# Substitutions in a minibinder against a Streptomycetaceae thioredoxin

Target, a thioredoxin from Streptomycetaceae: MSGARTAPDAETAGRMVEGVLDRLASSGDRAACEAAEELVRVLMEFYGGGFARVMDLLGRRPDRPAREAVEALLRDELVAGLLVLHGLHPEDTPARIARALDALPQDVESTGFDPATGELRLRLVGSGGCGCGGSPDAVEQAARDTLACFAPEVTAVTWEADTASGPVLLQIGAGPPGASVSGPNGRPPATATP

Starting minibinder, 84 residues: DREYYIYRAIAEVQGKEYPGYLLISKRTGRLRIFLETENGITEYYEPNFLIRQKYFRTEQKGRTIIITRRFNGIESEIKVKILN

Backbone model:
């Protein structure tokens, strides 16, 4: 689902970086893969320092033009996501979650966030569920992508509309991670354990 | 493509243990953790590399994977013990 012809958001860019690292790992050169990870880390620190300097300069004289510039940056999805990635977004976690949910085409409501665990509870407004409790992978993925951009502290999502129906497990094998996982390293594939 | 190694697991979250599963992507090494809680099934997932390299540490000690995260001054830990 990456939009290679437009500037990627943070989640998309992260998956693209992982794709490159996967190709290096497939070559069997772990040293090259580790060097590439360090390269990414160093560049992230460098550009993060640049964004921090920009935000600092805008804050030195917080007059109306500076506040309007900051507001414009926060309205731009790509820029706001970069600020979040580098820990520079001025809004708190609830506000950033609200931005992430507002970006979805579906009308999704947060019913609570636990900052100690990273769990966010969601409900699809006005439909009785994300389309049947086993909501389409696209909706769930879109929510994860948007939250990864605006609120990276969210690391677990529970859909209450579907939880009320009591689905039989999310069925890790419902979108099977791949039948080819049977028996790697002597480990059995998915068990029937709930 | 979503090919995963799948393991039965027990996870400790905030001092409480939950049975569940650990999925490890064959292509990326990305973790997905599914736990049975009082409120149903909860997925705890690992974010993309850009977020992980900045906000997460993952270490493995034997059959236990320890994921430490730190946001806004709050540090938390999930420990996942892989079962036989």
């Amino acid at each position: 689902m990456s939009g290679a012809r437009t500037a990627p958001d943070a989640e998309t860019a992260g998956r693209m970086v992982e794709g490159v690292l996967d190709r290096l790992a497939s070559s069997g050169d772990r040293a090259a893969c580790e060097a590439a990870e360090e390269l990414v880390r160093v560049l992230m620190e460098f550009y993060g320092g640049g964004f921090a300097r920009v935000m600092d300069l805008l804050g030195r004289r917080p007059d109306r033009p500076a506040r309007e510039a900051v507001e414009a940056l926060l309205r731009d999805e790509l820029v706001a996501g970069l600020l979040v990635l580098h820990g520079l977004h001025p809004e708190d976690t609830p506000a950033r979650i609200a931005r992430a949910l507002d970006a979805l085409p579906q009308d999704v409501e947060s019913t609570g966030f636990d900052p100690a665990t990273g769990e966010l509870r969601l409900r699809l407004v006005g439909s009785g569920g994300c389309g049947c409790g086993g909501s389409p992978d696209a909706v769930e993925q879109a929510a994860r992508d948007t939250l990864a951009c605006f609120a990276p502290e969210v690391t677990a999502v529970t859909w209450e509309a579907d939880t009320a129906s009591g689905p039989v497990l999310l069925q890790i094998g419902a979108g099977p991670p791949g039948a080819s996982v049977s028996g790697p390293n002597g480990r059995p594939p998915a068990t029937a354990t709930p | 493509d979503r090919e995963y190694y799948i393991y039965r697991a027990i996870a400790e979250v905030q001092g409480k243990e939950y049975p569940g599963y650990l999925l490890i992507s064959k292509r990326t090494g990305r973790l997905r953790i599914f736990l049975e809680t009082e409120n149903g099934i909860t997925e705890y997932y690992e974010p993309n590399f850009l977020i992980r390299q900045k906000y997460f540490r993952t270490e493995q000690k034997g059959r236990t994977i320890i994921i430490t995260r730190r946001f806004n001054g709050i540090e938390s830990e999930i420990k996942v013990k892989i079962l036989n």

In the starting model, binder strand 4 runs alongside target T155 and A156, near target R144. Binder helix 1 sets F49, L50 and I51 against a largely helical surface that includes target V17, L21, M44, L85 and P152, while binder strands 6 and 7 reach the target loop at A116 and T117.

All structures and effects on binding here are computed estimates, not measurements. Each mutant is compared with the parent sequence, meaning the best design up to that point. Residues belong to the binder unless identified as the target's.

## 1. E46P

In the prediction, E46P seems not to matter for binding. Neither glutamate nor proline keeps a steady hold on the target from this loop position. The binder shifts, R30 trades a salt bridge with target E11 for one with target D22, and E43 loses its bridge to target R144. Gains and losses may roughly cancel, and the parent sequence stays.

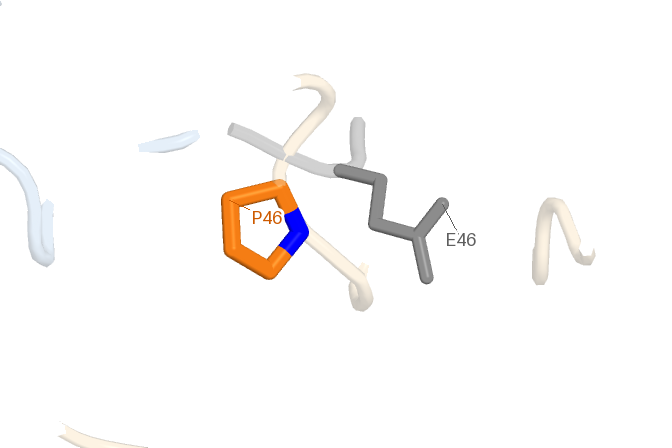
E46P, with the old side chain gray and the new one orange; target residues, blue in close-ups, are too distant to be drawn here. Each close-up shows one of several predicted models, with close polar atoms joined by dashes; some don't hold up in repeat predictions, and the text doesn't count them.

## 2. N39P+R52Y

Binding is modelled for N39P+R52Y, and the pair hurts it. R52 in helix 1 forms a salt bridge with target E18, whereas tyrosine rests against target L85. The pose moves, and N48 loses its hydrogen bond to target E11. Loop position 39 has no lasting contact either way. The missing charge pair is a plausible cause, though proline could also strain the loop. Neither substitution is kept.

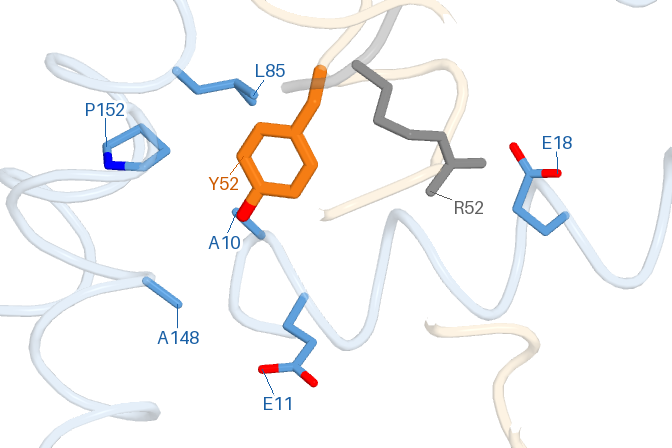
R52Y, with target residues including E11, E18 and L85.

## 3. E43D

With E43D in place, the target is predicted to be engaged better than by the parent sequence. Aspartate preserves the salt bridge from strand 4 to target R144 and adds a backbone-to-backbone hydrogen bond with target V157, which Y45 now touches too. The shorter side chain may let the strands draw closer while keeping the charges paired, outweighing some lost helix 1 contact with target V84 and L85. E43D is carried forward.

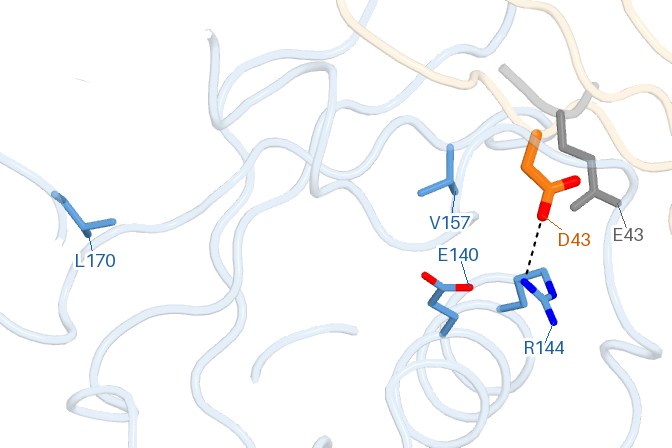
E43D, with target E140, R144, V157 and L170.

## 4. E46P+K54R

The computed effect of E46P+K54R on binding is detrimental. Position 46 still has no steady partner. In helix 1, K54 lies against target H86, and arginine adds hydrogen bonds to the backbone of target L85 and H86. However, the binder shifts, breaking the hydrogen bonds from T42 to target T158 and from D43 to target V157. The local gain appears to come at the expense of strand 4, and the pair is dropped.

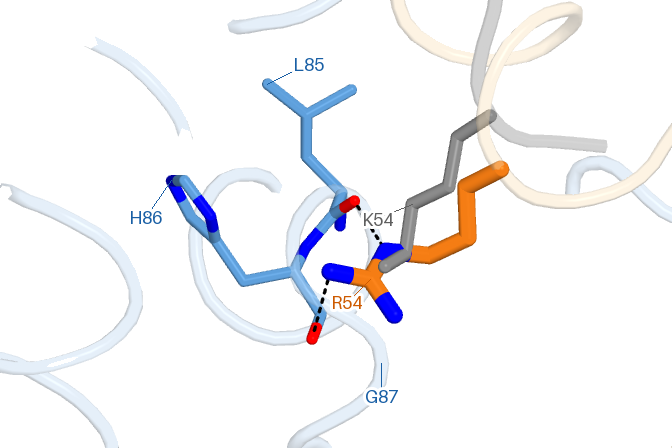
K54R, with target L85, H86 and G87.

## 5. E36K+K81E

As modelled, the E36K+K81E mutant looks like an improvement. Neither position 36 in strand 3 nor position 81 in strand 7 holds a steady target contact, before or after. The pose adjusts and R69 gains a hydrogen bond to the backbone of target A116, but the contacts do not explain how the charge reversals help or which matters. Both join the parent sequence.

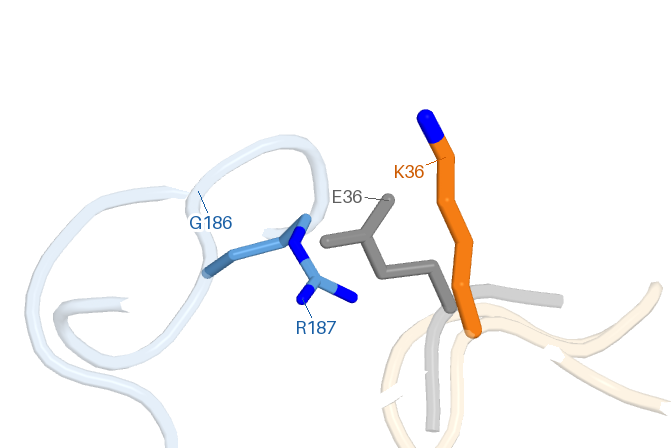
E36K, with target G186 and R187.

## 6. I51F

The binder with I51F is predicted to outbind the parent sequence. Isoleucine in helix 1 sits against target L85 and P152; phenylalanine keeps both and extends to target E153. The larger ring probably fills this mostly nonpolar patch more completely. As the binder resettles, P47 meets target T155, and N48 exchanges its hydrogen bond to target E11 for packing against target A10 and E11. I51F is carried forward.

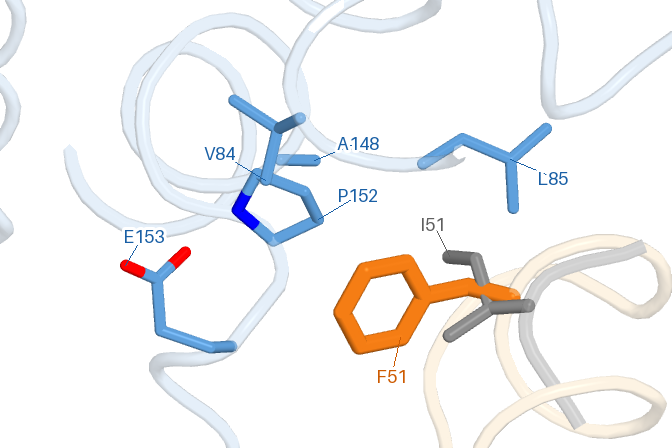
I51F, with target V84, L85, A148, P152 and E153.

## 7. F49M+L50F

F49M+L50F seems to make no difference to predicted binding. Methionine at 49 retains contact with target G14, V17 and E18 but gives up target L21 and P194. Next to it in helix 1, L50 only grazes target A13, G14, M44 and L85, while phenylalanine settles against them. Fuller packing at one position may offset thinner packing at the other. The parent sequence is unchanged.

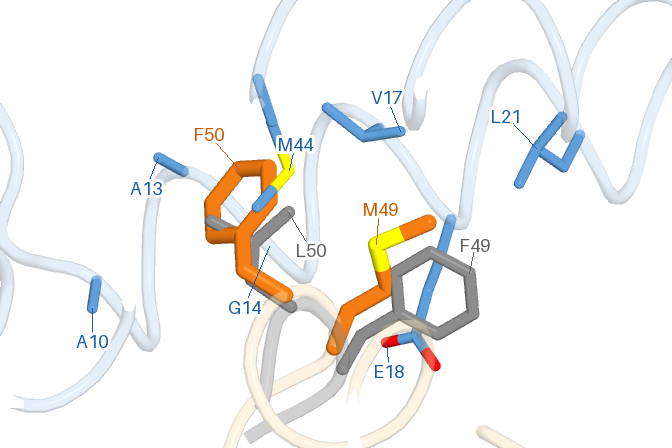
F49M+L50F, with target residues including G14, V17, E18, L21 and M44.

## 8. L23K

Binding is computed for L23K, which neither helps nor hurts. This strand 2 position has no persistent target contact as leucine or lysine, so the new charge presumably has little to interact with. N39 loses touch with target R121 at no evident cost. The substitution is not kept.

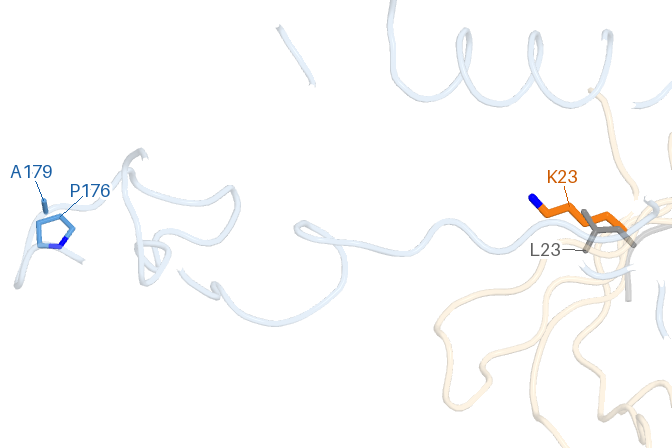
L23K, with target P176 and A179.

## 9. L50A+F51A

With L50A+F51A in place, modelled engagement of the target is far worse than with the parent sequence. A50 still meets target L85, but A51 only brushes target P152, where the ring covers target L85, P152 and E153. T42 also loses its hydrogen bond to target E119. Stripping nonpolar bulk from helix 1 likely leaves the patch underfilled. Mutant 6 points to position 51, although this pair cannot separate the two effects. Both alanines are rejected.

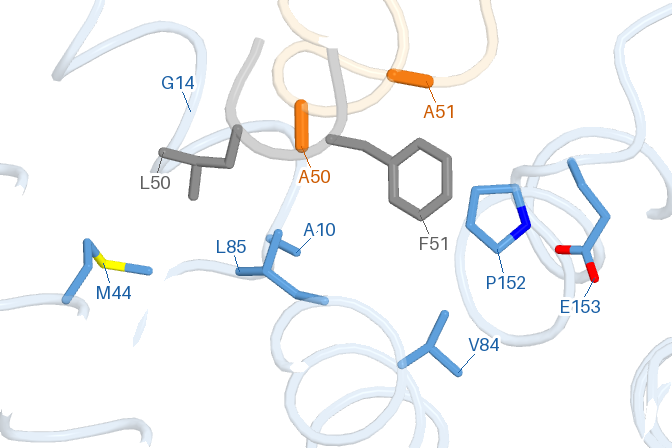
L50A+F51A, with target residues including M44, L85, P152 and E153.

## 10. P47L+Q53L

The predicted effect of P47L+Q53L on binding is strongly detrimental. Loop residue P47 leans on target T155, while leucine turns to target L147, A148 and V154. In helix 1, L53 firms up glutamine's faint contact with target V40 and M44. Yet the shifted binder loses hydrogen bonds from T42 to target T158 and from Y45 to the backbone of target V154. The new packing, or the loss of proline's rigidity, may pull strand 4 out of place. The pair is discarded.

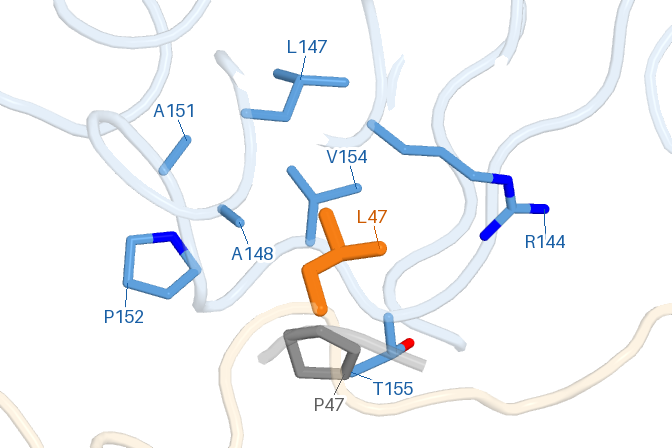
P47L, with target residues including L147, A148, V154 and T155.

## 11. I24M

The I24M mutant looks like a wash in the prediction. Isoleucine in strand 2 lies against target P188 and P189, and methionine keeps only the latter, while Y5 picks up target S182. Contact with this proline-rich tail of the target seems to tolerate small rearrangements. The parent sequence stands.

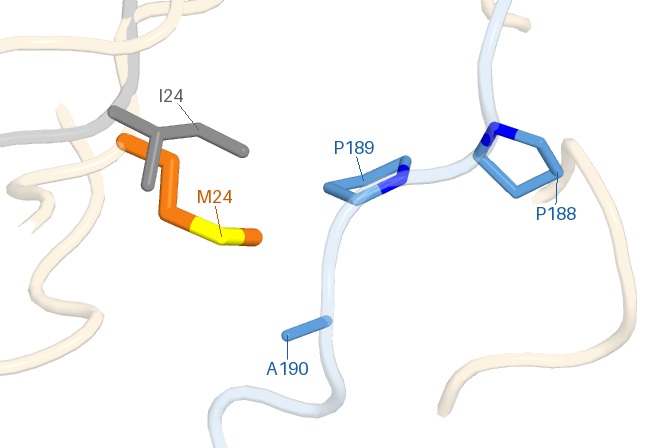
I24M, with target P188, P189 and A190.

## 12. S76L

The binder with S76L is expected to underperform the parent sequence. Serine in strand 7 hydrogen-bonds to the backbone of target A116. Leucine has no hydroxyl and instead rests on target T117, and the accompanying shift costs T42 its hydrogen bond to target E119. A small polar side chain appears to suit this target loop better than a nonpolar one, so S76 stays.

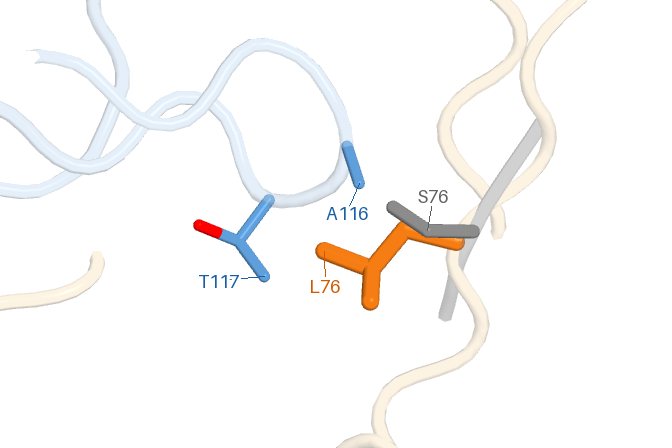
S76L, with target A116 and T117.

## 13. I6L+L50Q

I6L+L50Q seems not to matter for computed binding. In strand 1, position 6 goes from touching target A179 to skimming target G183. Glutamine at 50 replaces leucine's loose contacts with a hydrogen bond to the backbone of target A10 and packing against target L85. Together with mutant 7, this suggests that position 50 accepts quite different chemistries. Neither substitution is adopted.

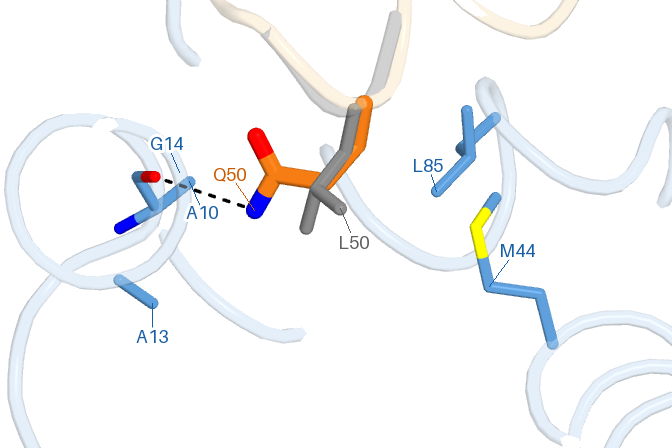
L50Q, with target A10, A13, G14, M44 and L85.

## 14. R30Y+S76P

Binding is modelled for R30Y+S76P, and the pair hurts it badly. In strand 3, R30's salt bridge to target E11 gives way to a tyrosine hydrogen bond with target E18. Proline at 76, like leucine, touches target T117 and forfeits the bond to target A116. Y45 and P47 also come away from target A156 and T155, respectively. Losing the serine probably contributes, and proline may distort strand 7, but the share due to R30Y is unknown. Both are dropped.

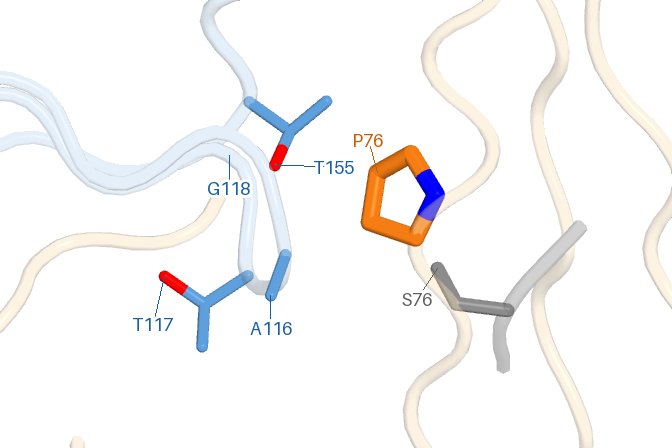
S76P, with target A116, T117, G118 and T155.

## 15. K54R+I74N

With K54R+I74N in place, the target is predicted to be engaged less well than by the parent sequence. Position 54 moves from target L85 to target H86. In strand 7, asparagine keeps isoleucine's contacts with target P115 and A116, but presents a polar amide to nonpolar side chains. T42 loses its bond to target E119. Either substitution could be responsible, since neither is tested alone, and the parent sequence is retained.

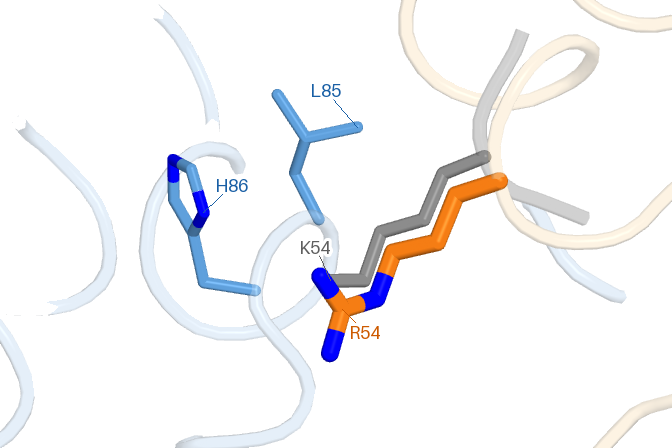
K54R, with target L85 and H86.

## 16. N39R

The modelled effect of N39R on binding is neutral. The loop asparagine lies against target R121. Arginine keeps that contact and forms a salt bridge with target E119, but also brings its positive charge close to target R121. Attraction and repulsion plausibly balance, and N39R is not carried forward.

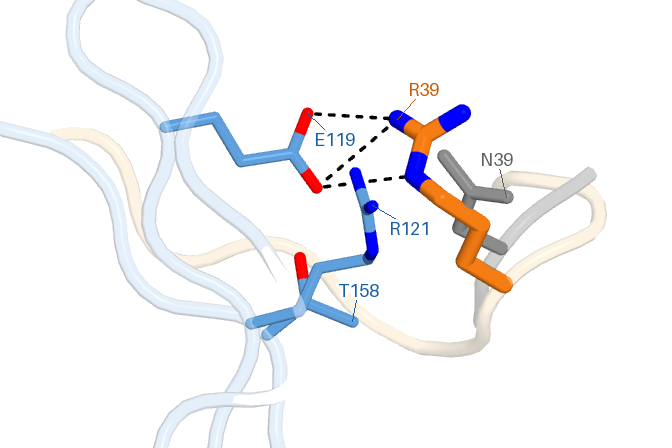
N39R, with target E119, R121 and T158.

## 17. R32W

In the prediction, the R32W mutant looks like a step backward. R32 in strand 3 sits near the like charge of target R144. Tryptophan removes that repulsion and reaches target A174 and G175, but the pose changes, and R69 switches a hydrogen bond from the backbone of target A116 to that of target T117. The bulky ring may disturb the fit by more than the charge relief is worth. R32 stays.

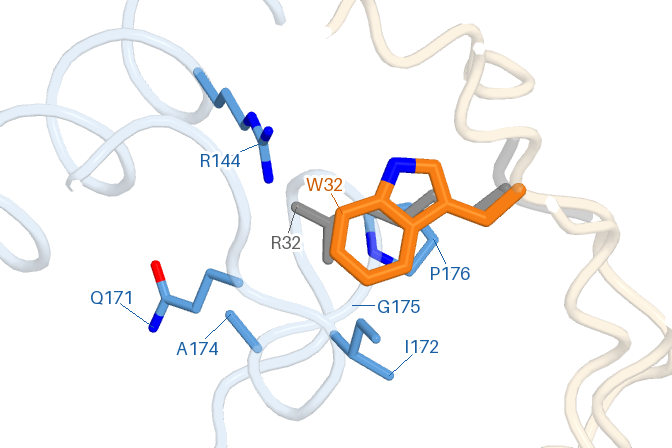
R32W, with target residues including R144, I172, A174 and G175.

## The final design

The best design overall is mutant 6, which carries E36K+E43D+I51F+K81E. It is predicted to bind far better than the starting minibinder, and its interface is modelled with confidence.

Final sequence: DREYYIYRAIAEVQGKEYPGYLLISKRTGRLRIFLKTENGITDYYEPNFLFRQKYFRTEQKGRTIIITRRFNGIESEIKVEILN

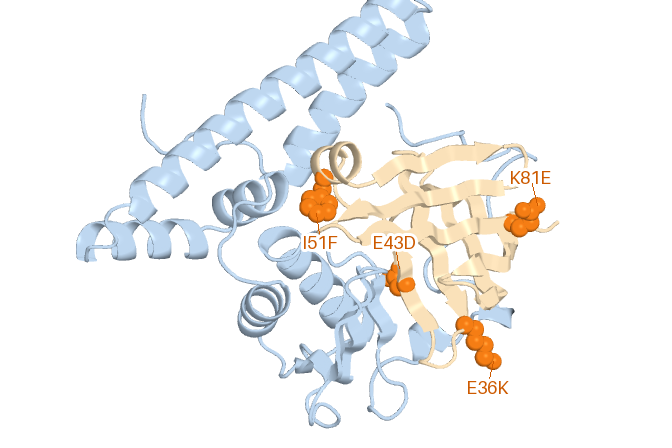
The whole final complex, with the target pale blue, the binder pale orange and the side chains of E36K+E43D+I51F+K81E as orange spheres.

## What this target wants from a binder

The predictions favor close pairing of binder strand 4 with target T155 to T158. A short acidic residue at 43 bridges to target R144 while its backbone bonds to target V157, supported by the hydroxyl of T42, the ring and backbone of Y45, and nearby P47.

In helix 1, they favor an aromatic ring at 51 against target L85, P152 and E153. F49 supplies further nonpolar packing, and R52 and strand 3's R30 pair with target E18 and E11, although these three positions are only varied in double mutants. At the target loop around A116, a small hydrogen-bonding residue at 76 is preferred, alongside R69 and nonpolar I74. K36 and E81 are favored together, for unclear reasons, while positions 23, 24, 39 and 50 appear more permissive.

The predictions argue against shrinking 50 and 51 together to alanine, replacing S76 with a nonpolar residue, or putting tryptophan at 32. They also disfavor new local contacts that come at the price of strand 4's hydrogen bonds to the target.